Side-chain preferences of a nanobody modelled against a staphylococcal fructose transporter

A phenylalanine on a β-strand, set among aliphatic side chains, marked the site studied on the Staphylococcus PTS system fructose-specific transporter subunit IIABC. Loops bearing glutamate and lysine bordered this hydrophobic patch. All structures and binding effects described here were computed, not measured, and may be mistaken.

Target sequence: MRVTELLTKDTIAMDLMANDKNGVIDELVNQLDKAGKLSDVASFKEAIHNRESQSTTGIGEGIAIPHAKVAAVKSPAIAFGKSKAGVDYQSLDMQPAHLFFMIAAPRRWRPNTSRCFS

Starting nanobody: QVQLVEYGGGSVQAGGYLRLSCVASGSIDSILLAGWYRQAPGKERELVASIISFDITNYADSVKGRFTISRDNAKNTVYLQMNSLKPEDTAVYYCAALVLSGDVSLYWGQGTQVTVSS

A model of the two together, with the target as the first chain:
């Protein structure tokens, strides 16, 4: 229902050029920036790396979901990337990641607009 | 909270066809990715086909031209049309969905058996 509000054609990369984790993050962050979703690219990228350092977002089955919720995001957005060869993302199942969903959220965003208790 | 149920599995002779469906129910804000995986005895689970927004699809090389993935958003249902079936397609087929509902999680159906006899 709301996926087309978050994921638009200008945040889709069907052939990622990167061959490592940092490169994938760079490409996806650049997609979000080109789409006008970020007020501070460096701050958002740092937030992504900080989240990855806690535990990988390579959830297995070829999928990774790098994400951050920070003030540097103007509006909620998702960037999608596809790597045919796959990238070592340190995934939980020890397999390469091929499909990437980078999720950018502003600090106060709630998906359902419902009150949230953390 | 999200439940996926597969339908349409069964036995068929080589050269035949089957259509699988996967019905999603529960608390769903957005489905980012829907797809089909399969696992034959003694083998690792493999991605067969996936679909995201804008009719962007992905297929394993072994099924291209024979299988077609599609979705009906009004019914929260994803389909796999399997034509020109081969004995090598024999497996348990699992529906999977990457669902946004507060956070993002990958959900699995319980699987449906597809058996292709020569």
């Amino acid at each position: 229902m709301r996926v087309t509000e978050l994921l638009t054609k200008d945040t889709i990369a069907m052939d990622l050029m990167a061959n490592d984790k940092n490169g994938v993050i760079d490409e996806l962050v650049n997609q979000l920036d080109k789409a006008g979703k970020l007020s501070d690219v460096a701050s958002f990228k740092e937030a992504i790396h900080n989240r990855e350092s806690q535990s990988t977002t390579g959830i297995g089955e070829g999928i990774a979901i790098p994400h951050a919720k920070v003030a540097a995001v103007k509006s909620p957005a998702i960037a999608f990337g596809k790597s045919k060869a796959g990238v070592d993302y340190q995934s939980l199942d020890m397999q390469p990641a091929h499909l990437f969903f980078m999720i950018a959220a502003p600090r106060r965003w709630r998906p359902n607009t419902s009150r949230c208790f953390s | 909270q999200v439940q996926l149920v597969e339908y349409g599995g069964g036995s068929v002779q080589a050269g035949g066809y089957l259509r699988l469906s996967c019905v999603a129910s529960g608390s769903i804000d957005s489905i980012l990715l829907a797809g089909w995986y399969r696992q034959a005895p003694g083998k690792e689970r493999e991605l067969v086909a996936s679909i995201i927004s804008f009719d962007i699809t992905n297929y394993a090389d072994s099924v291209k031209g024979r299988f077609t993935i599609s979705r009906d958003n009004a019914k929260n249902t994803v389909y796999l049309q399997m034509n020109s079936l081969k004995p090598e397609d024999t497996a348990v087929y699992y529906c999977a969905a990457l669902v946004l509902s507060g956070d993002v999680s990958l959900y699995w159906g319980q699987g449906t058996q597809v058996t292709v006899s020569s």

Residues were numbered sequentially along each chain, without an antibody numbering scheme. Initially, the nanobody's Leu32, Leu33, Ile52 and Leu98 surrounded that phenylalanine, target Phe101. Each variant carried one swap in the template, meaning the best nanobody so far.

Swapping Ser53 to Phe in CDR2 was predicted to destabilize the complex severely. The serine had only grazed target Val3 and Thr4, and the variant could not be placed reliably. An aromatic ring probably needed more room than this target helix left.

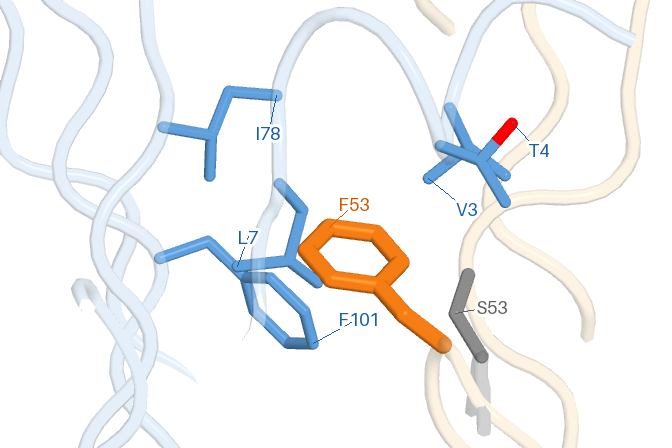
Ser53 to Phe, overlaid on the template's pose, with the old side chain gray, the new one orange and target residues, including Val3, Thr4 and Leu7, blue. Each close-up shows one of several predicted models, with close polar atoms joined by dashes; the discussion ignores those that don't recur across predictions.

With Leu98 to Ile in CDR3, predicted affinity fell sharply. Leucine had rested against target Ile65 and Phe101, whereas its isomer gave no dependable binding geometry. Both are hydrophobic, so branching nearer the backbone may have spoiled the fit.

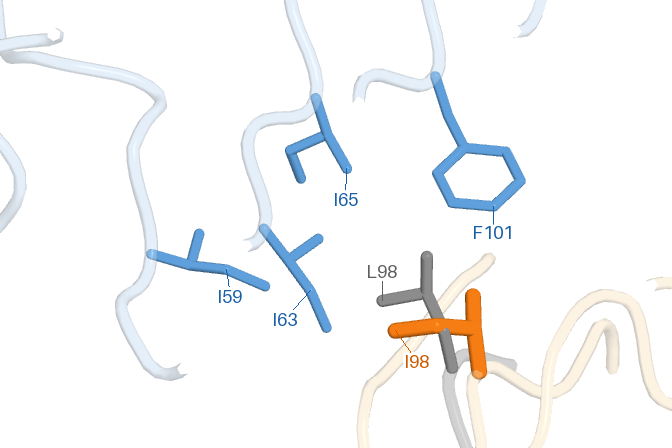
Leu98 to Ile, overlaid on the template's pose beside target Ile63, Ile65 and Phe101.

The modelled interface deteriorated greatly on changing Ile52 to Leu in CDR2. Leucine kept the contacts with target Phe80 and Phe101, but binder Leu33 lost target Ile63 and Leu99, and binder Tyr37 lost its hydrogen bond to the backbone of target Glu61. A local change of shape apparently disturbed the wider interface.

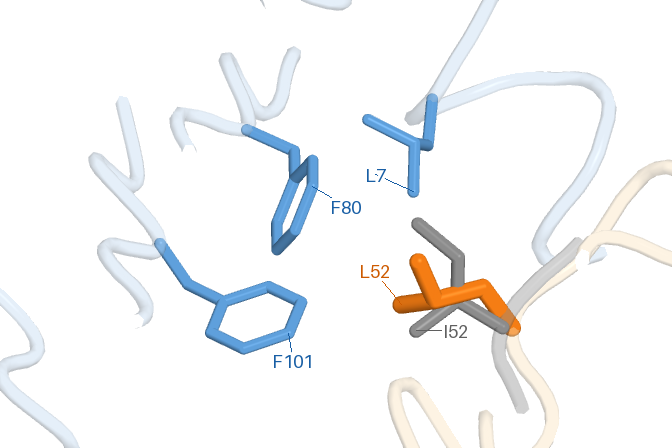
Ile52 to Leu beside target Leu7, Phe80 and Phe101.

Asp29 to Arg, in CDR1, was predicted to bind far worse. Aspartate had formed a hydrogen bond with target Asn112; with arginine, the nanobody's placement became uncertain. Either the added length or the reversed charge could have been responsible.

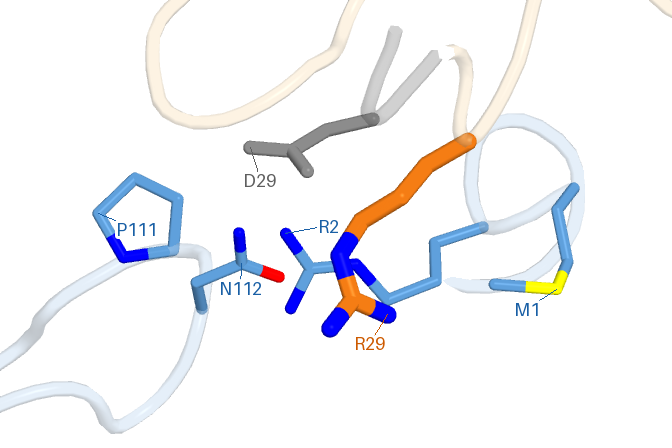
Asp29 to Arg, overlaid on the template's pose near target Arg2, Pro111 and Asn112.

Shortening Ile56 to Val in CDR2 made the modelled interaction much weaker. Isoleucine had reached target Ile12 and Met14, and no reliable complex emerged without it. Valine was perhaps too short to cover these nonpolar side chains.

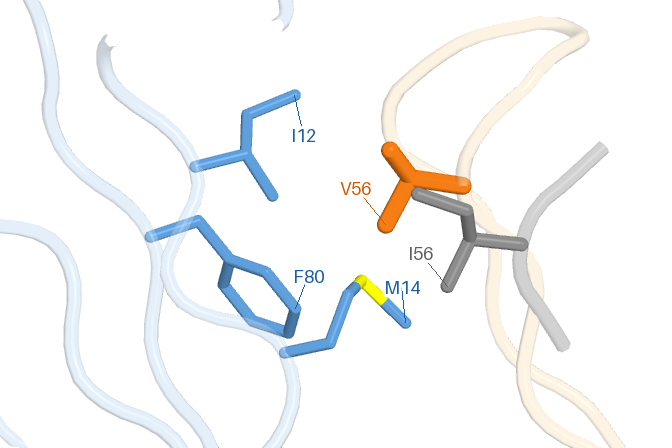
Ile56 to Val beside target Ile12, Met14 and Phe80.

Leu98 to Tyr caused a large decrease in predicted affinity. The packing against target Ile65 and Phe101 gave way to an unresolved arrangement. Together with the isoleucine variant, this suggested a space suited to leucine's particular shape.

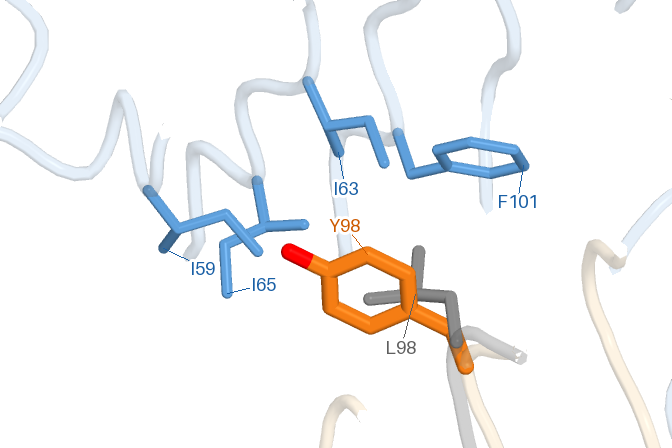
Leu98 to Tyr, overlaid on the template's pose beside target Ile63, Ile65 and Phe101.

Extending Asp29 to Glu was predicted to destabilize the complex strongly. No trustworthy model showed whether the hydrogen bond to target Asn112 survived. Because the charge was conserved, side-chain length seemed to matter here.

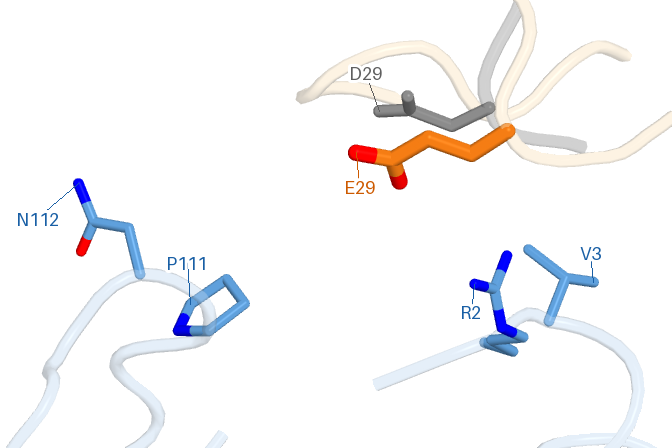
Asp29 to Glu near target Arg2, Val3 and Asn112.

The Ile52 to Pro variant was predicted to bind much worse. Isoleucine had lain against target Phe80 and Phe101, while proline yielded no settled orientation. Its ring offers less reach and removes a backbone hydrogen-bond donor, either of which might have hurt.

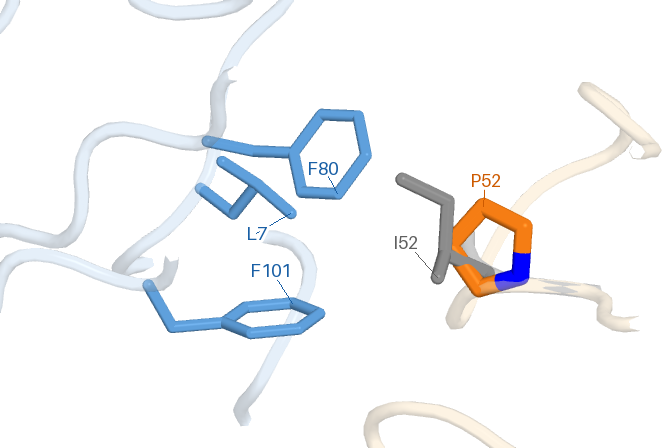
Ile52 to Pro, overlaid on the template's pose beside target Leu7, Phe80 and Phe101.

Changing Gly102 to Asp in CDR3 improved the modelled interface, and this variant became the template. Neither residue touched the target consistently. Elsewhere, framework Arg45 gained a salt bridge with target Glu61, while binder Leu33 lost target Ile63 and Leu99. The benefit may therefore have been indirect, arising through loop conformation or overall charge.

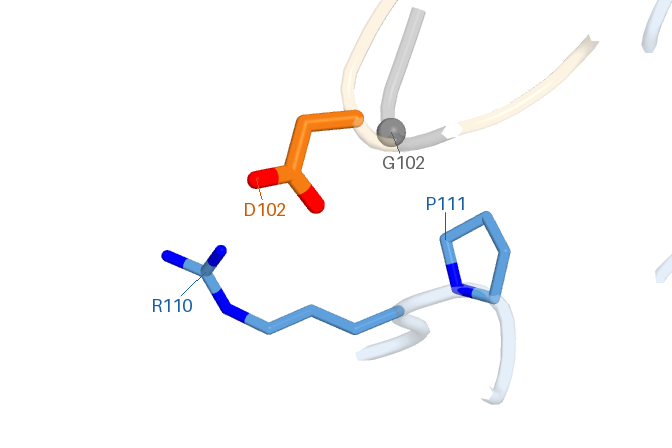
Gly102 to Asp with target Arg110 and Pro111.

Leu33 to Glu in CDR1 weakened the modelled interaction drastically. Leucine had still contacted target Phe101, and the variant lacked a credible bound position. Burying a carboxylate against a hydrophobic surface was probably too costly.

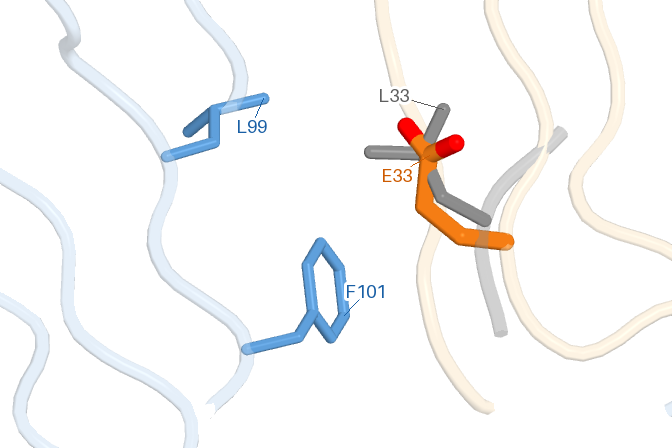
Leu33 to Glu, overlaid on the template's pose beside target Leu99 and Phe101.

Predicted affinity decreased with Asp102 to Lys. Neither side chain made a lasting target contact, and binder Leu33 even regained target Leu99, so the contacts did not explain the loss. A longer-range preference for negative charge, possibly involving target Arg110, would fit both swaps at this position.

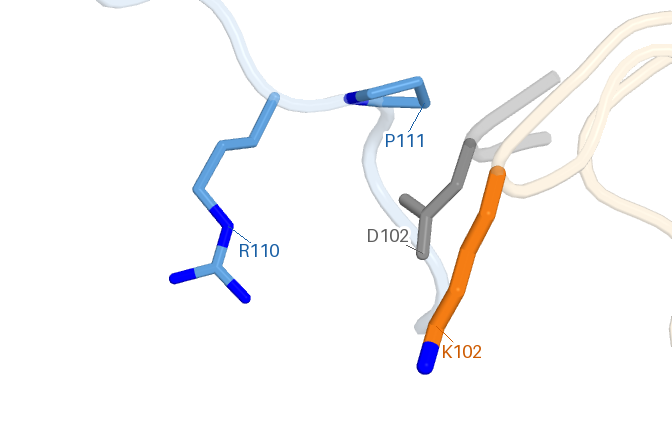
Asp102 to Lys with target Arg110 and Pro111.

Asn58 to Asp, in CDR2, was predicted to stabilize the complex and joined Asp102 in the template. A hydrogen bond to target Lys82 became a salt bridge, with added packing against target Met14. Supplying a complementary charge with little change of shape was the likely advantage. Binder Leu32 also traded target Ile78 for Val3, binder Leu98 gained target Ile63, and binder Phe54 lost target Leu7. Framework Lys64 came close to target Lys84, a potentially repulsive pairing.

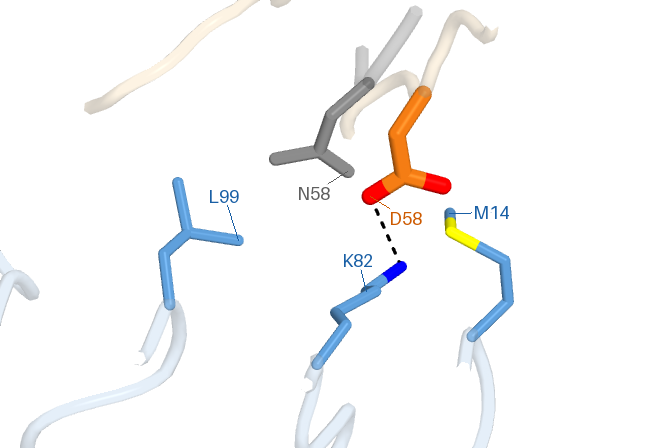
Asn58 to Asp beside target Met14, Lys82 and Leu99.

With Asp29 to Met, the modelled interface deteriorated markedly. In this template, aspartate lay against target Arg2 and shared a backbone-to-backbone hydrogen bond with target Val3. Methionine instead met target Trp109 and Pro111. Binder Ser30, Leu32 and Leu33 gained packing, but Asp58 and Leu98 lost some, against target Lys82 and Ile63 respectively. Like arginine and glutamate, methionine may have been too long to preserve the seating of CDR1.

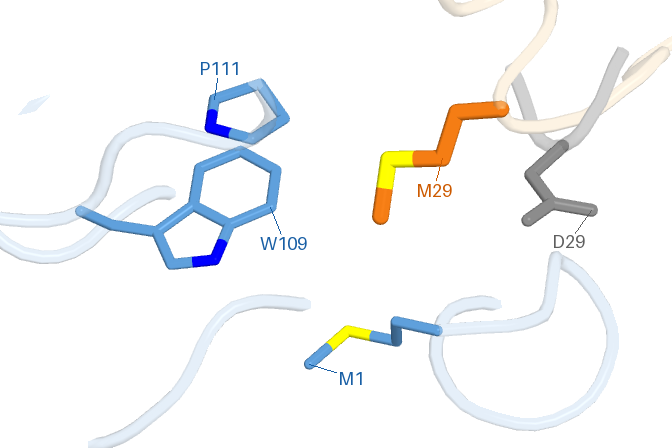
Asp29 to Met near target Met1, Trp109 and Pro111, with the template overlaid on the variant's pose.

Phe54 to His in CDR2 left predicted affinity essentially unchanged, and the template kept phenylalanine. Both rings contacted target Thr8 and Lys9. Histidine exchanged target Ile12 for Thr4 and formed a hydrogen bond to the backbone of target Leu7, to which binder Ser53 also bonded. The polar gains plausibly offset the lost hydrophobic contact.

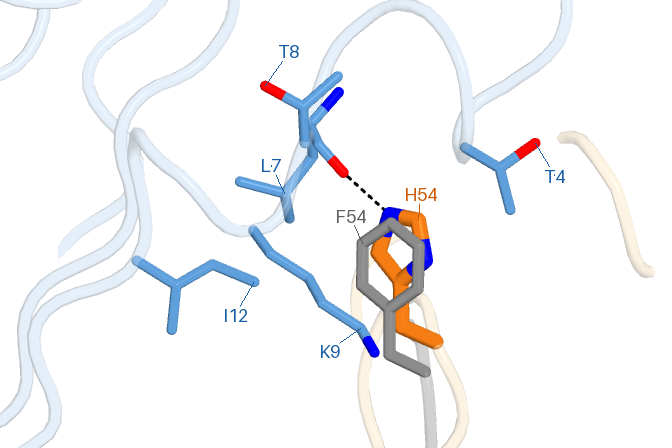
Phe54 to His among target Thr4, Leu7, Thr8, Lys9 and Ile12.

Leu106 to Val in CDR3 was predicted to destabilize the complex greatly. Leucine had leaned on target Glu61 and Ile63, and with valine the nanobody found no well-defined position. The shorter, β-branched side chain may have fallen short of this target loop.

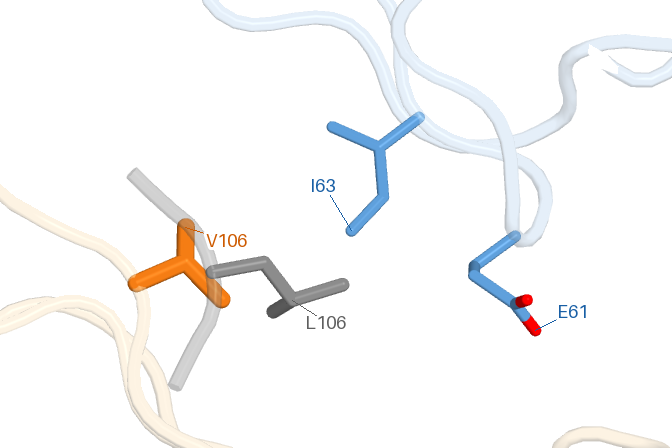
Leu106 to Val, overlaid on the template's pose beside target Glu61 and Ile63.

The modelled interaction grew stronger with Ser53 to Pro, which was carried forward. Serine had merely brushed target Val3, Thr4 and Leu7, whereas proline settled against Leu7, and binder Phe54 regained that same residue. The compact ring probably filled a gap too small for phenylalanine and may also have stiffened CDR2.

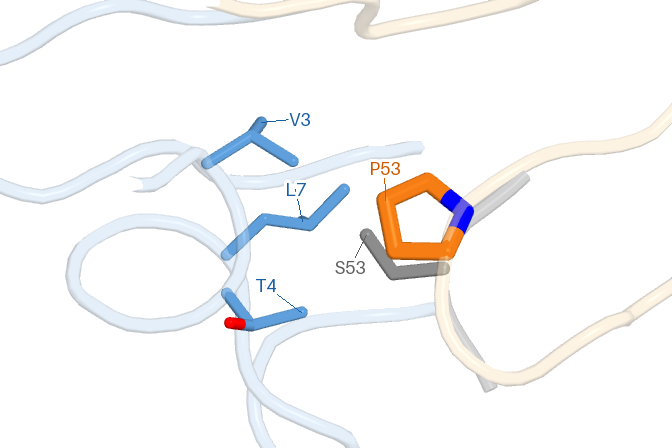
Ser53 to Pro beside target Val3, Thr4 and Leu7.

Repeated next to the new proline, Phe54 to His again made little difference to predicted affinity and was not retained. Phenylalanine had contacted target Thr4, Leu7, Thr8, Lys9 and Ile12. Histidine gave up the packing against Leu7 and Ile12 but formed hydrogen bonds to the target backbone at Thr4 and Leu7. Polar and nonpolar contacts once more appeared to balance.

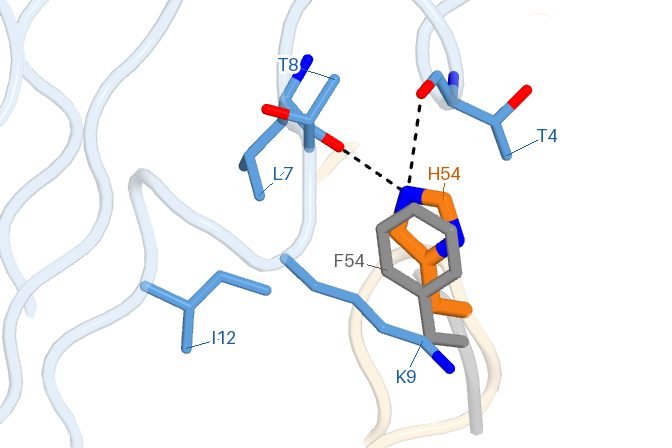
Phe54 to His among target Thr4, Leu7, Thr8, Lys9 and Ile12.

Enlarging Ile52 to Trp gave a variant predicted to bind far worse. Isoleucine had by then sat against target Ile12 and Phe80, whereas tryptophan produced no convincing complex. The indole was probably too bulky for a space that had also suited neither leucine nor proline.

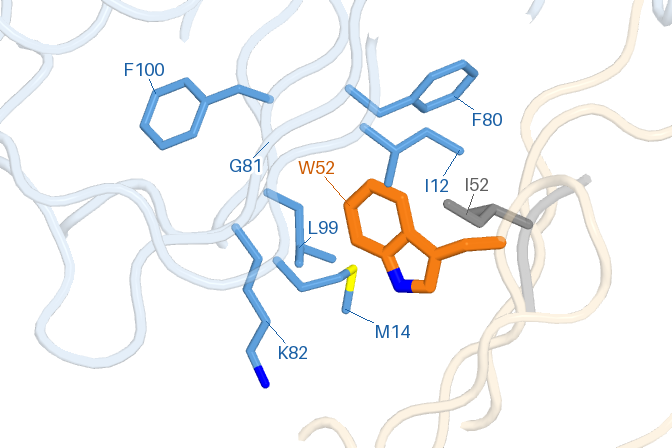
Ile52 to Trp near target Ile12, Met14, Phe80, Lys82 and Leu99.

The best design combined Gly102 to Asp, Asn58 to Asp and Ser53 to Pro. It was predicted to bind far better than the starting nanobody, and its interface was modelled with confidence.

Final nanobody: QVQLVEYGGGSVQAGGYLRLSCVASGSIDSILLAGWYRQAPGKERELVASIIPFDITDYADSVKGRFTISRDNAKNTVYLQMNSLKPEDTAVYYCAALVLSDDVSLYWGQGTQVTVSS

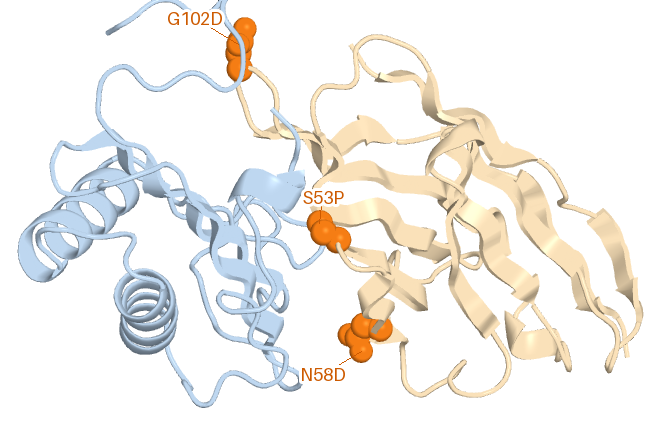
The whole final complex, with the target pale blue, the nanobody pale orange and its changed side chains, Pro53, Asp58 and Asp102, as orange spheres.

Taken together, the predictions favored closely fitted aliphatic side chains over the target's hydrophobic patch. Binder Leu32, Leu33 and Leu98 covered target Phe101, while binder Ile52, Ile56, Val104 and Leu106 extended the packing around it. Hydrophobicity alone seemed insufficient, since isomers or large aromatics at positions 52 and 98, and valine at 56 or 106, were strongly disfavored, as was glutamate at 33. Beside target Leu7, the models preferred a compact proline at binder position 53 and accepted either phenylalanine or histidine at 54.

Around the patch, the predictions favored complementary charge. Binder Asp58 paired with target Lys82 and binder Asp61 with target Lys84, while target Glu61 was held by the nanobody's Arg45, Tyr37 and Trp108. Aspartate was preferred to glycine or lysine at binder position 102 despite making no steady contact, and to every longer side chain tried at 29. The models thus favored preserving the shapes of the central side chains, avoiding bulk or charge among them, and adding negative charge or a small rigid ring at the margins.